The target is a tyrosine recombinase domain-containing protein from Enterobacterales, possibly just one domain of it, and the binder is a helical minibinder of 63 residues.

Target sequence: MKGISQALKSADEVKAVAAELQRNAKSNLFYCLWVFMYESGLRISDVLKLRYEDVEGQSHLKVKQEKTGNVVRPKVTASMLSVVAQRKAEQAKMPVATDYIFSAATLRSRGNPVTRNTVFAEFGKMGRRAGFSNVGCHTPRKSRGRILFENGVPIEQIAHFLGQTDPRSTMYYIGYGQDVQDDLSDEFSLEW

Starting binder: DEQRRKFRIMMKEARRLMKLGIFDEAFDLLDYIPDKFPNDKDANKEAEKLEAELKKKHKKAKQ

The predicted pose of the binder on its target:
């Protein structure tokens, strides 16, 4: 079975989807979410519950992952702070006050974060416009790990970054596929 | 019917990953089900039940 959602293989691919999420958008919510998820490597369930106080003024996030109970402490990057500031500026124009970074802050939202379902639809749509057929909610997280792998980071360090305990799980997660297997088949092939 | 077949394939894969101890991908696969089948209450309930089982297996494996 092909992967449920794909890992993108390069910074250019990740930026291509980000550009579509930003292009002609009425709200910066999905663009900022994509960037934040990529930079942090977090699962969407852990990102959607983030409040401004979890990020602003902090050198590191402190996240107990909802699914696993594992604790991760991603550094707060300049890109994270930039998109958080953009969210705050946009929300200041909205009718509902909220502490949630990734809320549309509309009356309908009641100040709650956007739903996973809405994110899945938007990431998928804009992913297809960027030329990728299977972009989902965790594509930014999978891509973060895949790009680290493509740049020579050992799989154990990537697992630690993602808060995963088993490098096998990490290899699956970043889309270890036939093309990587084909490369390994060629590597150390002997002349007989 | 096509969607129901896809759902069953995804559930089978999730159980396989759980059996192999590849818990992080199993968690993401089970989260993908409500993304893919948002209006299928039965599918979402089945995925929730399997996720509860997964959490128990994962907690046990961490000990």
């Amino acid at each position: 079975m092909k992967g449920i959602s794909q890992a993108l293989k390069s910074a250019d691919e990740v930026k291509a989807v980000a550009a579509e999420l930003q292009r002609n958008a009425k709200s910066n919510l999905f663009y900022c979410l994509w960037v934040f998820m990529y930079e942090s490597g977090l699962r969407i369930s852990d990102v959607l519950k983030l409040r401004y106080e979890d990020v602003e003024g902090q050198s590191h996030l402190k996240v107990k992952q909802e699914k696993t109970g594992n604790v991760v402490r991603p550094k707060v990057t300049a890109s994270m702070l930039s998109v958080v500031a953009q969210r705050k500026a946009e929300q200041a124009k909205m009718p509902v006050a909220t502490d949630y970074i990734f809320s549309a802050a509309t009356l309908r939202s009641r100040g709650n974060p956007v739903t996973r379902n809405t994110v899945f639809a938007e990431f998928g749509k804009m992913g297809r416009r960027a030329g990728f057929s299977n972009v989902g909610c965790h594509t930014p997280r999978k891509s973060r790990g895949r790009i680290l792998f493509e740049n020579g980071v050992p799989i154990e360090q990537i697992a630690h970054f993602l808060g995963q305990t088993d490098p096998r799980s990490t290899m699956y997660y970043i889309g270890y596929g036939q093309d990587v297997q084909d490369d390994l088949s060629d590597e150390f092939s002997l002349e007989w | 019917d096509e969607q129901r077949r896809k759902f069953r394939i995804m559930m089978k894969e999730a159980r396989r990953l759980m059996k192999l101890g590849i818990f992080d991908e199993a968690f993401d696969l089970l989260d993908y089900i409500p993304d893919k089948f948002p209006n299928d209450k039965d599918a979402n309930k089945e995925a929730e039940k399997l996720e509860a089982e997964l959490k128990k297996k994962h907690k046990k494996a961490k000990q």

The site on the target is rich in basic side chains: Arg43, Lys67, Arg116 and Lys142, with His138 among them. It also takes in Met1, Ile4 and Phe120, the Glu66 to Asn70 segment, and a helix bearing Ser169, Tyr172 and Tyr173. The binder meets it mainly with its second helix. All structures and effects described here are computational predictions, assessed at the interface rather than measured.

## Variant 1: K36S

K36S is predicted to render the binder neither more nor less potent at binding the target. Lys36, on the binder's second helix, only grazes the target's Phe120, and serine does the same, so the long charged side chain seems dispensable. The starting design remains the current lead.

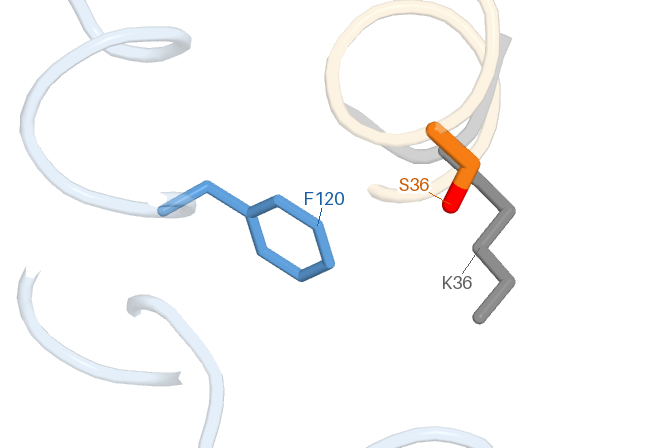
K36S beside the target's Phe120, with the old side chain in gray, the new one in orange and target residues in blue. Each close-up shows one of several predicted models, with close polar atoms joined by dashes; the text follows the consensus of the predictions, so the two can differ.

## Variant 2: I22V

Put simply, I22V should leave this binder sticking to the target just as before. In the loop after the binder's first helix, valine rests against the target's Ser169 and Tyr172 as isoleucine does, despite being a carbon shorter. The substitution is not kept.

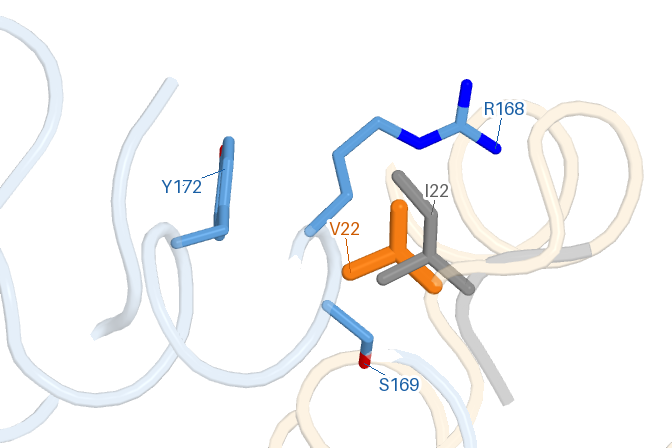
I22V with the target's Arg168, Ser169 and Tyr172.

## Variant 3: Y32D/D35F

Now, when it comes to Y32D/D35F, predicted binding stays about where it was. The binder's Tyr32 lies against the target's Ile4 and Phe120 and hydrogen-bonds to the Ile4 backbone, whereas aspartate only brushes Gly3 and Phe120. A helical turn along, Phe35 gives up the salt bridge to the target's Arg116 but spreads over Arg116, Asn117 and Phe120. Gains and losses may cancel, and the lead is unchanged.

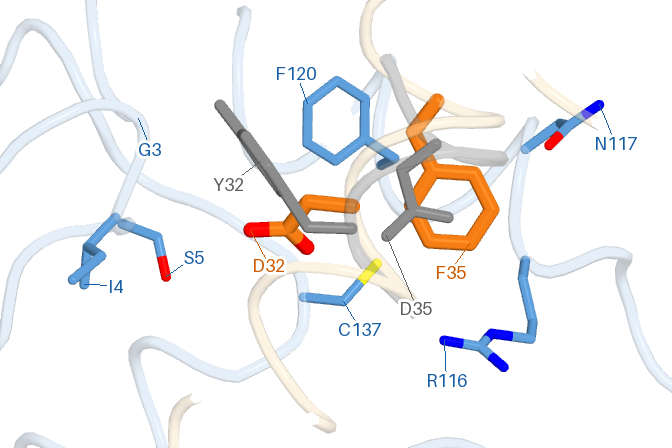
Y32D/D35F with target residues including Ile4, Arg116, Asn117 and Phe120.

## Variant 4: L17I

The modelled interaction between the target and the L17I variant is essentially unaffected. On the binder's first helix, a glancing contact with the target's Tyr172 gives way to packing against its Met1. The exchange brings no clear advantage, and Leu17 stays.

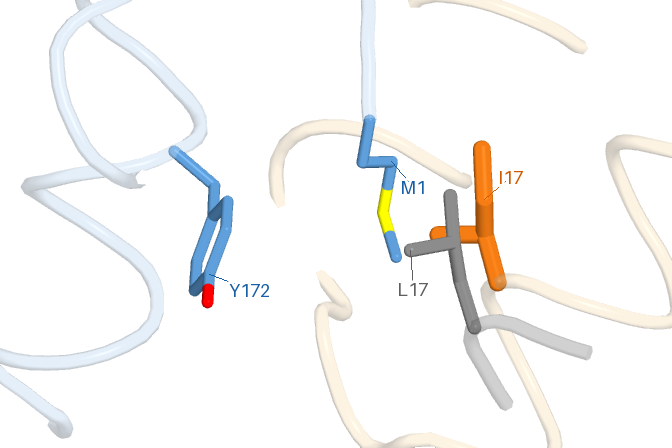
L17I with the target's Met1 and Tyr172.

## Variant 5: D31A

For binding to the target, D31A is predicted to be harmful. The binder's Asp31, midway along the second helix, forms salt bridges with the target's Lys67 and Arg116. Alanine cannot pair with either charge, which probably explains the loss, though the variant cannot be placed reliably enough to read its contacts. It is dropped.

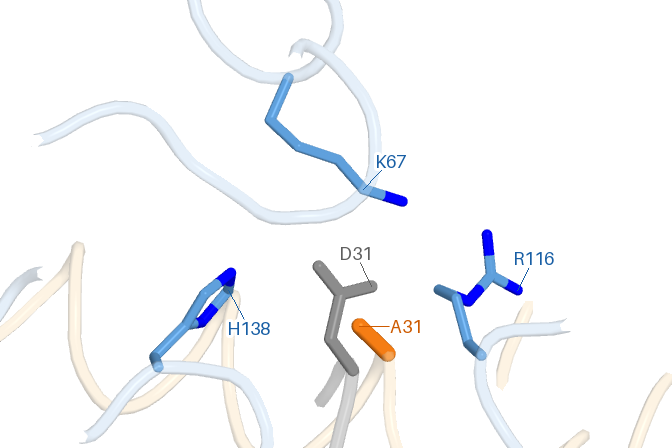
D31A with the target's Lys67, Arg116 and His138.

## Variant 6: D24L/E25W

D24L/E25W renders the binder far less potent in the prediction. At the start of the second helix, the binder's Asp24 pairs with the target's Arg43 and touches Gln164, while Glu25 pairs with Lys142. Hydrophobic replacements plausibly suit these charged partners poorly, but the modelled placement is uncertain and neither substitution can be blamed alone. The lead stands.

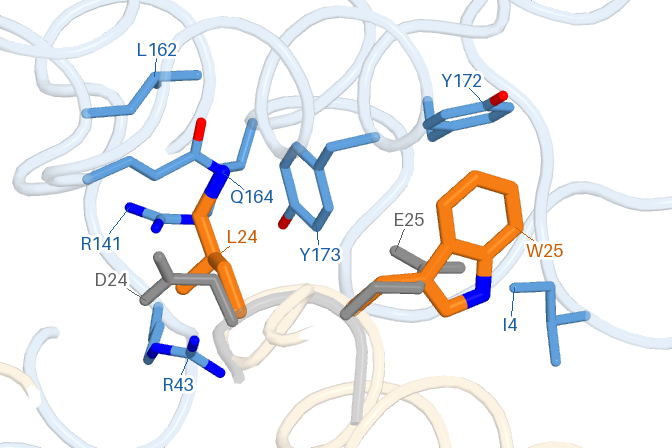
D24L/E25W with target residues including Arg43, Gln164, Tyr172 and Tyr173.

## Variant 7: K6H/I22L

Put simply, K6H/I22L is expected to make this binder stick more tightly. Position 6, on the first helix, has no lasting contact with the target before or after, and Leu22 keeps isoleucine's partners, the target's Ser169 and Tyr172.

The differences appear elsewhere. The binder's Asp28 switches its salt bridge from Arg43 to Lys142, its Asp24 and Lys55 settle against Tyr173 and Lys67 respectively, and its Lys62 loses a hydrogen bond to the Thr68 backbone. Leucine's different branching may reseat the loop, but the credit cannot be divided. This variant becomes the current lead.

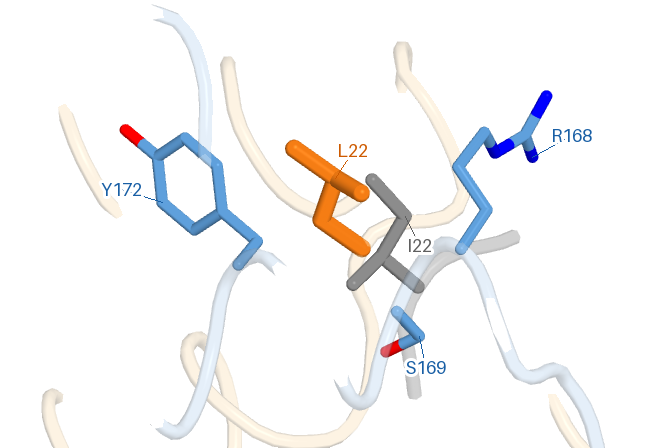
I22L with the target's Arg168, Ser169 and Tyr172.

## Variant 8: H58Y

With H58Y, computed binding to the target gets better. On the binder's third helix, tyrosine keeps histidine's packing against the target's Thr68 and adds a hydrogen bond to Asn70, presumably through its longer reach. The gain comes even though the binder's Asp24 and Asp28 lose their salt bridges to Arg43 and Lys142, respectively. H58Y is carried forward.

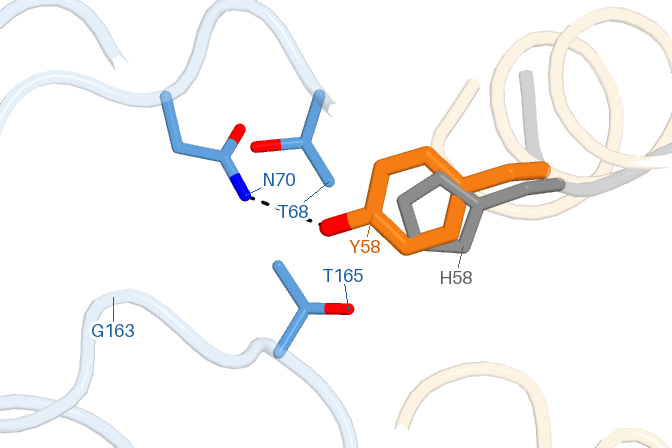
H58Y with target residues including Thr68 and Asn70.

## Variant 9: Y32I/K36W

The predicted interaction between the target and the Y32I/K36W variant suffers badly. Ile32 leaves the target's Ile4 and Phe120 for Cys137 and His138, while Trp36 presses against the Phe120 that lysine only skimmed. The binder's Phe23 and Asp24 also lose their backbone hydrogen bonds to the target's Ser169. The whole helix appears to shift, and new contacts fail to compensate. Neither substitution is kept.

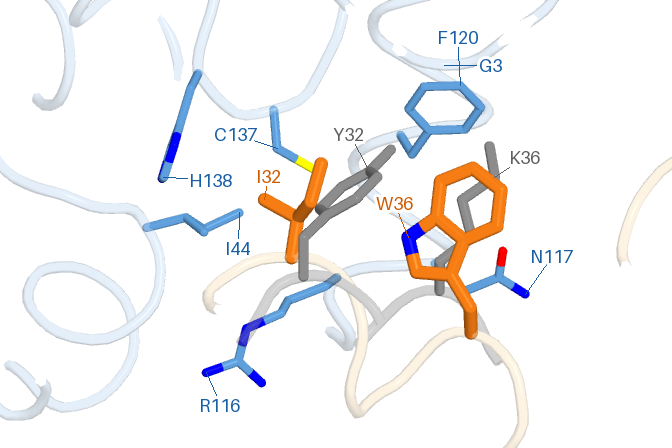
Y32I/K36W with target residues including Phe120, Cys137 and His138, the old binder laid onto the new pose.

## Variant 10: D31V

For predicted binding, D31V is very harmful. Like alanine, valine lacks the carboxylate that engages the target's Lys67 and Arg116, and no trustworthy placement emerges. Its branching, unfavorable in a helix, may add to the cost. Asp31 stays.

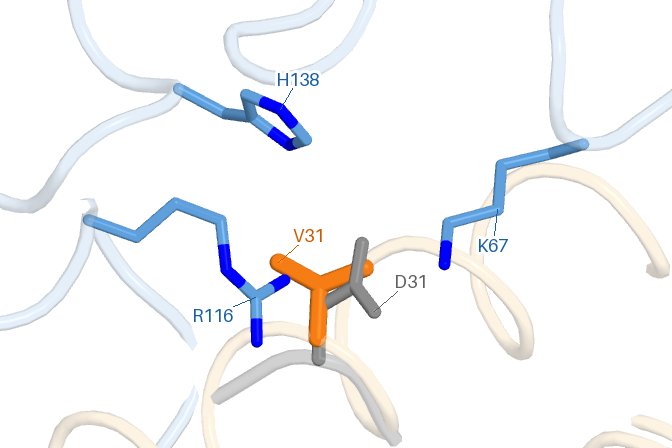
D31V with the target's Lys67, Arg116 and His138.

## Variant 11: P34Q

P34Q is predicted to render the binder more potent. Proline just brushes the target's Asn117, and glutamine is similarly faint against Arg116 and Asn117, so direct contacts do not explain the gain. Removing a proline may relax the second helix, where the binder's Asp31 now also touches the target's His138, although its Ile9 loses contact with Met1. P34Q joins the current lead.

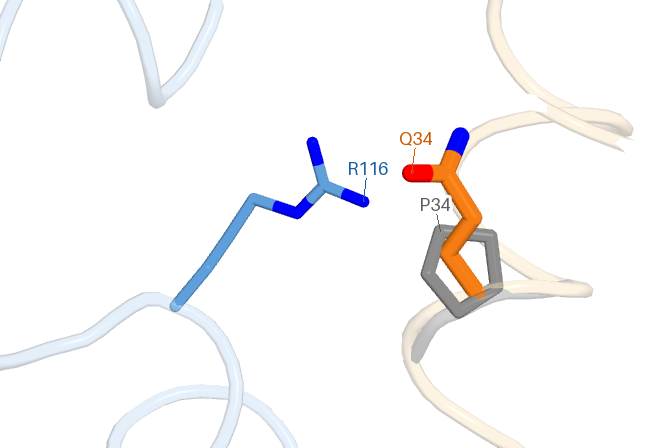
P34Q beside the target's Arg116.

## Variant 12: D28E

Put simply, D28E makes this binder stick much less tightly in the model. In the current lead, the binder's Asp28 forms a salt bridge with the target's Arg43 and hydrogen-bonds to His138 and Tyr173. Glutamate keeps the His138 bond but pairs with Lys142 instead and loses the Tyr173 bond. The binder's Leu17 and Leu22 also come away from Tyr172, suggesting that the extra methylene pushes this end of the interface out of place. The substitution is dropped.

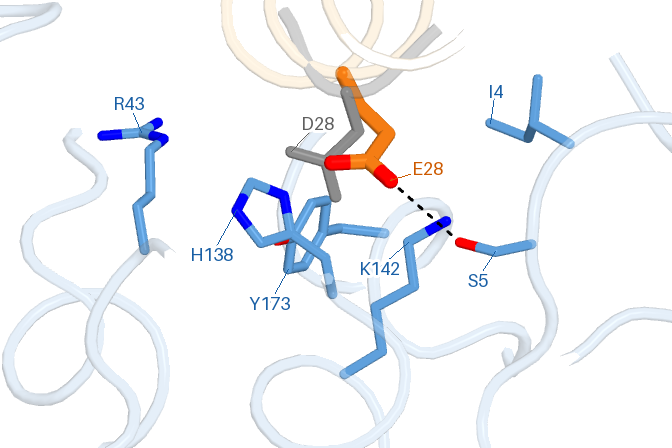
D28E with target residues including Arg43, His138, Lys142 and Tyr173.

## Variant 13: Y32D

As for Y32D on its own, predicted binding gets much worse. The aromatic packing against the target's Ile4 and Phe120 gives way to hydrogen bonds with Ser5, and the binder's Phe23 and Asp24 lose their backbone bonds to Ser169. A small charged group seems a poor replacement on this hydrophobic patch, which suggests that D35F was compensating in variant 3. Tyr32 stays.

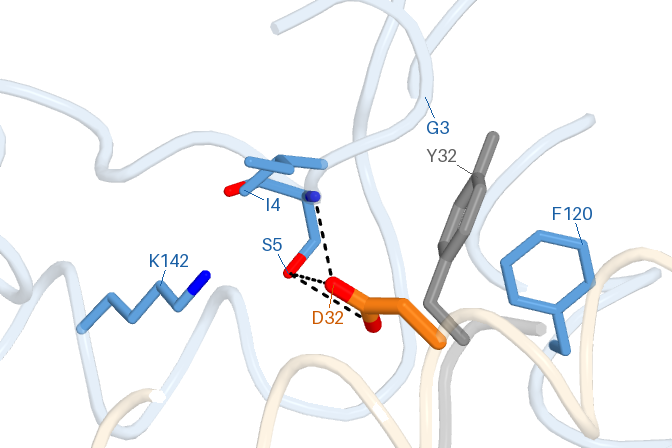
Y32D with target residues including Ile4, Ser5 and Phe120.

## Variant 14: D31E/Y32D

The computed interaction between the target and the D31E/Y32D variant suffers heavily. Glu31 keeps the salt bridges to the target's Lys67 and Arg116 and adds hydrogen bonds to Arg116 and His138. Asp32 reaches Ile4, Ser5 and Lys142 but abandons Phe120, and the binder's Asp28 loses its hydrogen bond to His138. Y32D alone is enough for a large loss, and the added polar contacts do not repair it. The lead is unchanged.

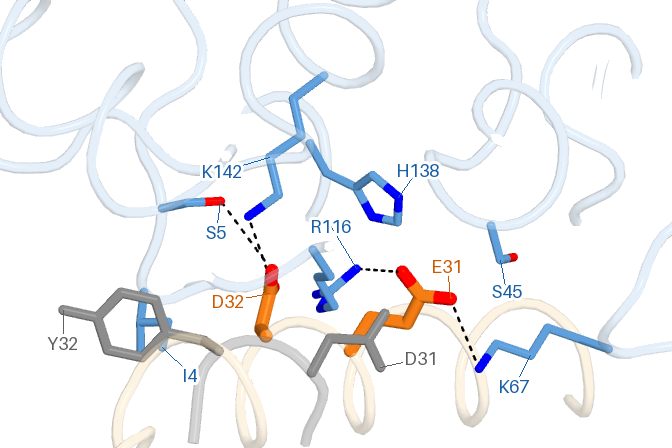
D31E/Y32D with target residues including Ser5, Lys67, Arg116, His138 and Lys142.

## Variant 15: Y32D/D35N

For binding to the target, Y32D/D35N is predicted to be inconsequential. Asp32 loses the target's Ile4 but stays against Phe120, while Asn35 forgoes the Arg116 salt bridge and lies along Arg116, Asn117 and Phe120. Set beside variant 13, this shows D35N offsetting the cost of Y32D. As in variant 3, position 35 is now neutral, perhaps relieving repulsion between acids a helical turn apart. The pair only matches the lead and is not kept.

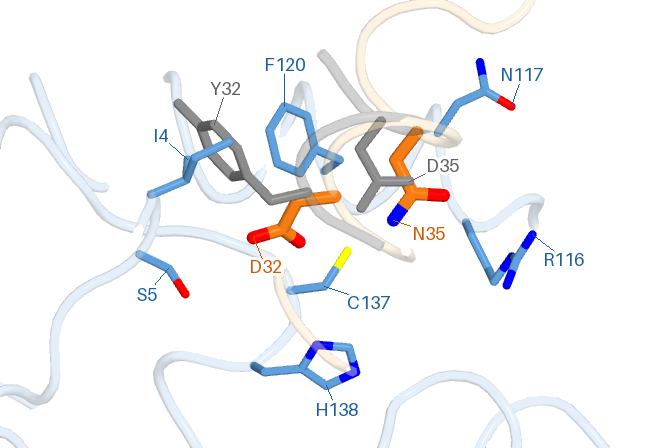
Y32D/D35N with target residues including Ile4, Arg116, Asn117 and Phe120.

## Variant 16: D24A

D24A is expected to render the binder less potent. Alanine retains the packing against the target's Gln164 and Tyr173 and the backbone hydrogen bond to Ser169, but cannot make aspartate's side-chain bond to that serine. This is the likeliest cause of the loss, since Asp24 has no salt bridge in the current lead. The aspartate stays.

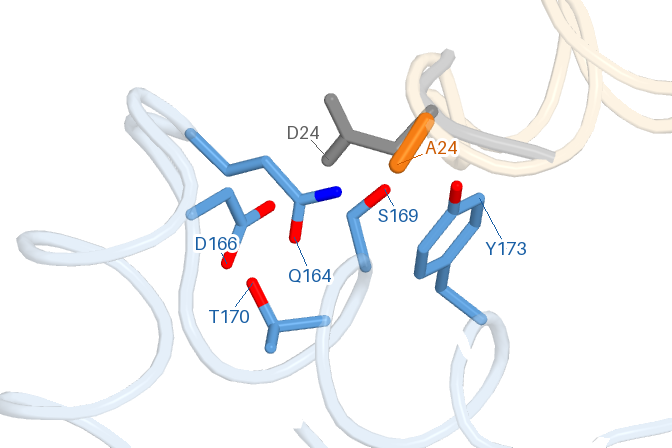
D24A with target residues including Gln164, Ser169 and Tyr173.

## Variant 17: L20M/D31E

Put simply, L20M/D31E should leave this binder sticking much as before. At the end of the first helix, Met20 loses the backbone hydrogen bond that leucine makes to the target's Arg168. Glu31 still pairs with Lys67 and lies against Arg116, but loses the salt bridge to the latter and the contact with His138. Keeping an acid here may be why this variant fares better than those with alanine or valine. Neither substitution is adopted.

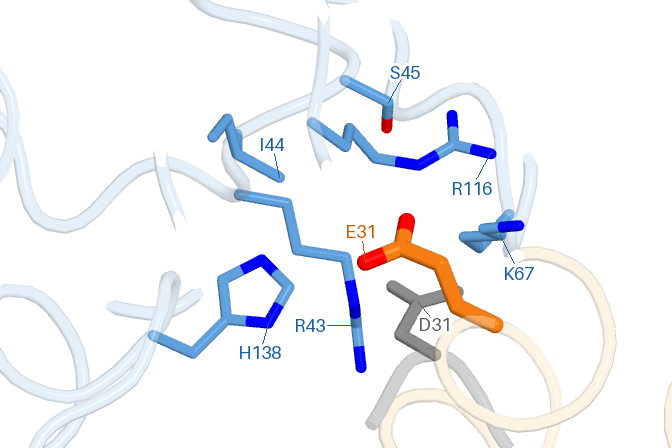
D31E with target residues including Lys67, Arg116 and His138.

## The resulting design

The best design overall is variant 11, which carries K6H/I22L/P34Q/H58Y. It is predicted to bind far better than the starting design, with a confidently modelled interface.

Final binder: DEQRRHFRIMMKEARRLMKLGLFDEAFDLLDYIQDKFPNDKDANKEAEKLEAELKKKYKKAKQ

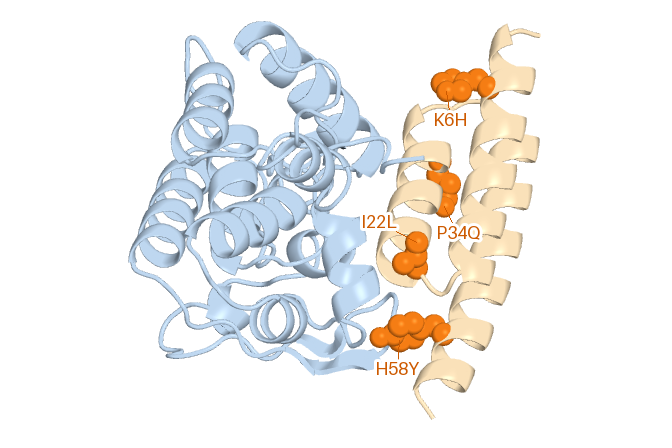
The whole final complex, with the target in pale blue, the binder in pale orange and side chains that differ from the start as orange spheres.

The predictions favor a row of acids along the binder's second helix. Position 31 needs a carboxylate facing the target's Lys67 and Arg116, and aspartate engages it well. Position 28 is more exacting, with the short aspartate fitting among the target's Arg43, His138 and Tyr173. Position 24 favors aspartate for its hydrogen bond to Ser169, and Glu25, never changed alone, pairs with Lys142.

Around these, the models favor tyrosine at binder position 32, covering the target's Ile4 and Phe120, and at 58, reaching Thr68 and Asn70. They also favor glutamine over proline at 34 and an aliphatic residue at 22 against Tyr172, with leucine succeeding there in company with His6.

The changes to avoid, by these predictions, are replacing the acids at 24 or 31 with nonpolar side chains, lengthening Asp28, and giving up Tyr32 while Asp35 remains. Extra polar contacts are no guarantee of better computed binding, especially when the binder loses its hold on the target's Ser169 and Tyr172.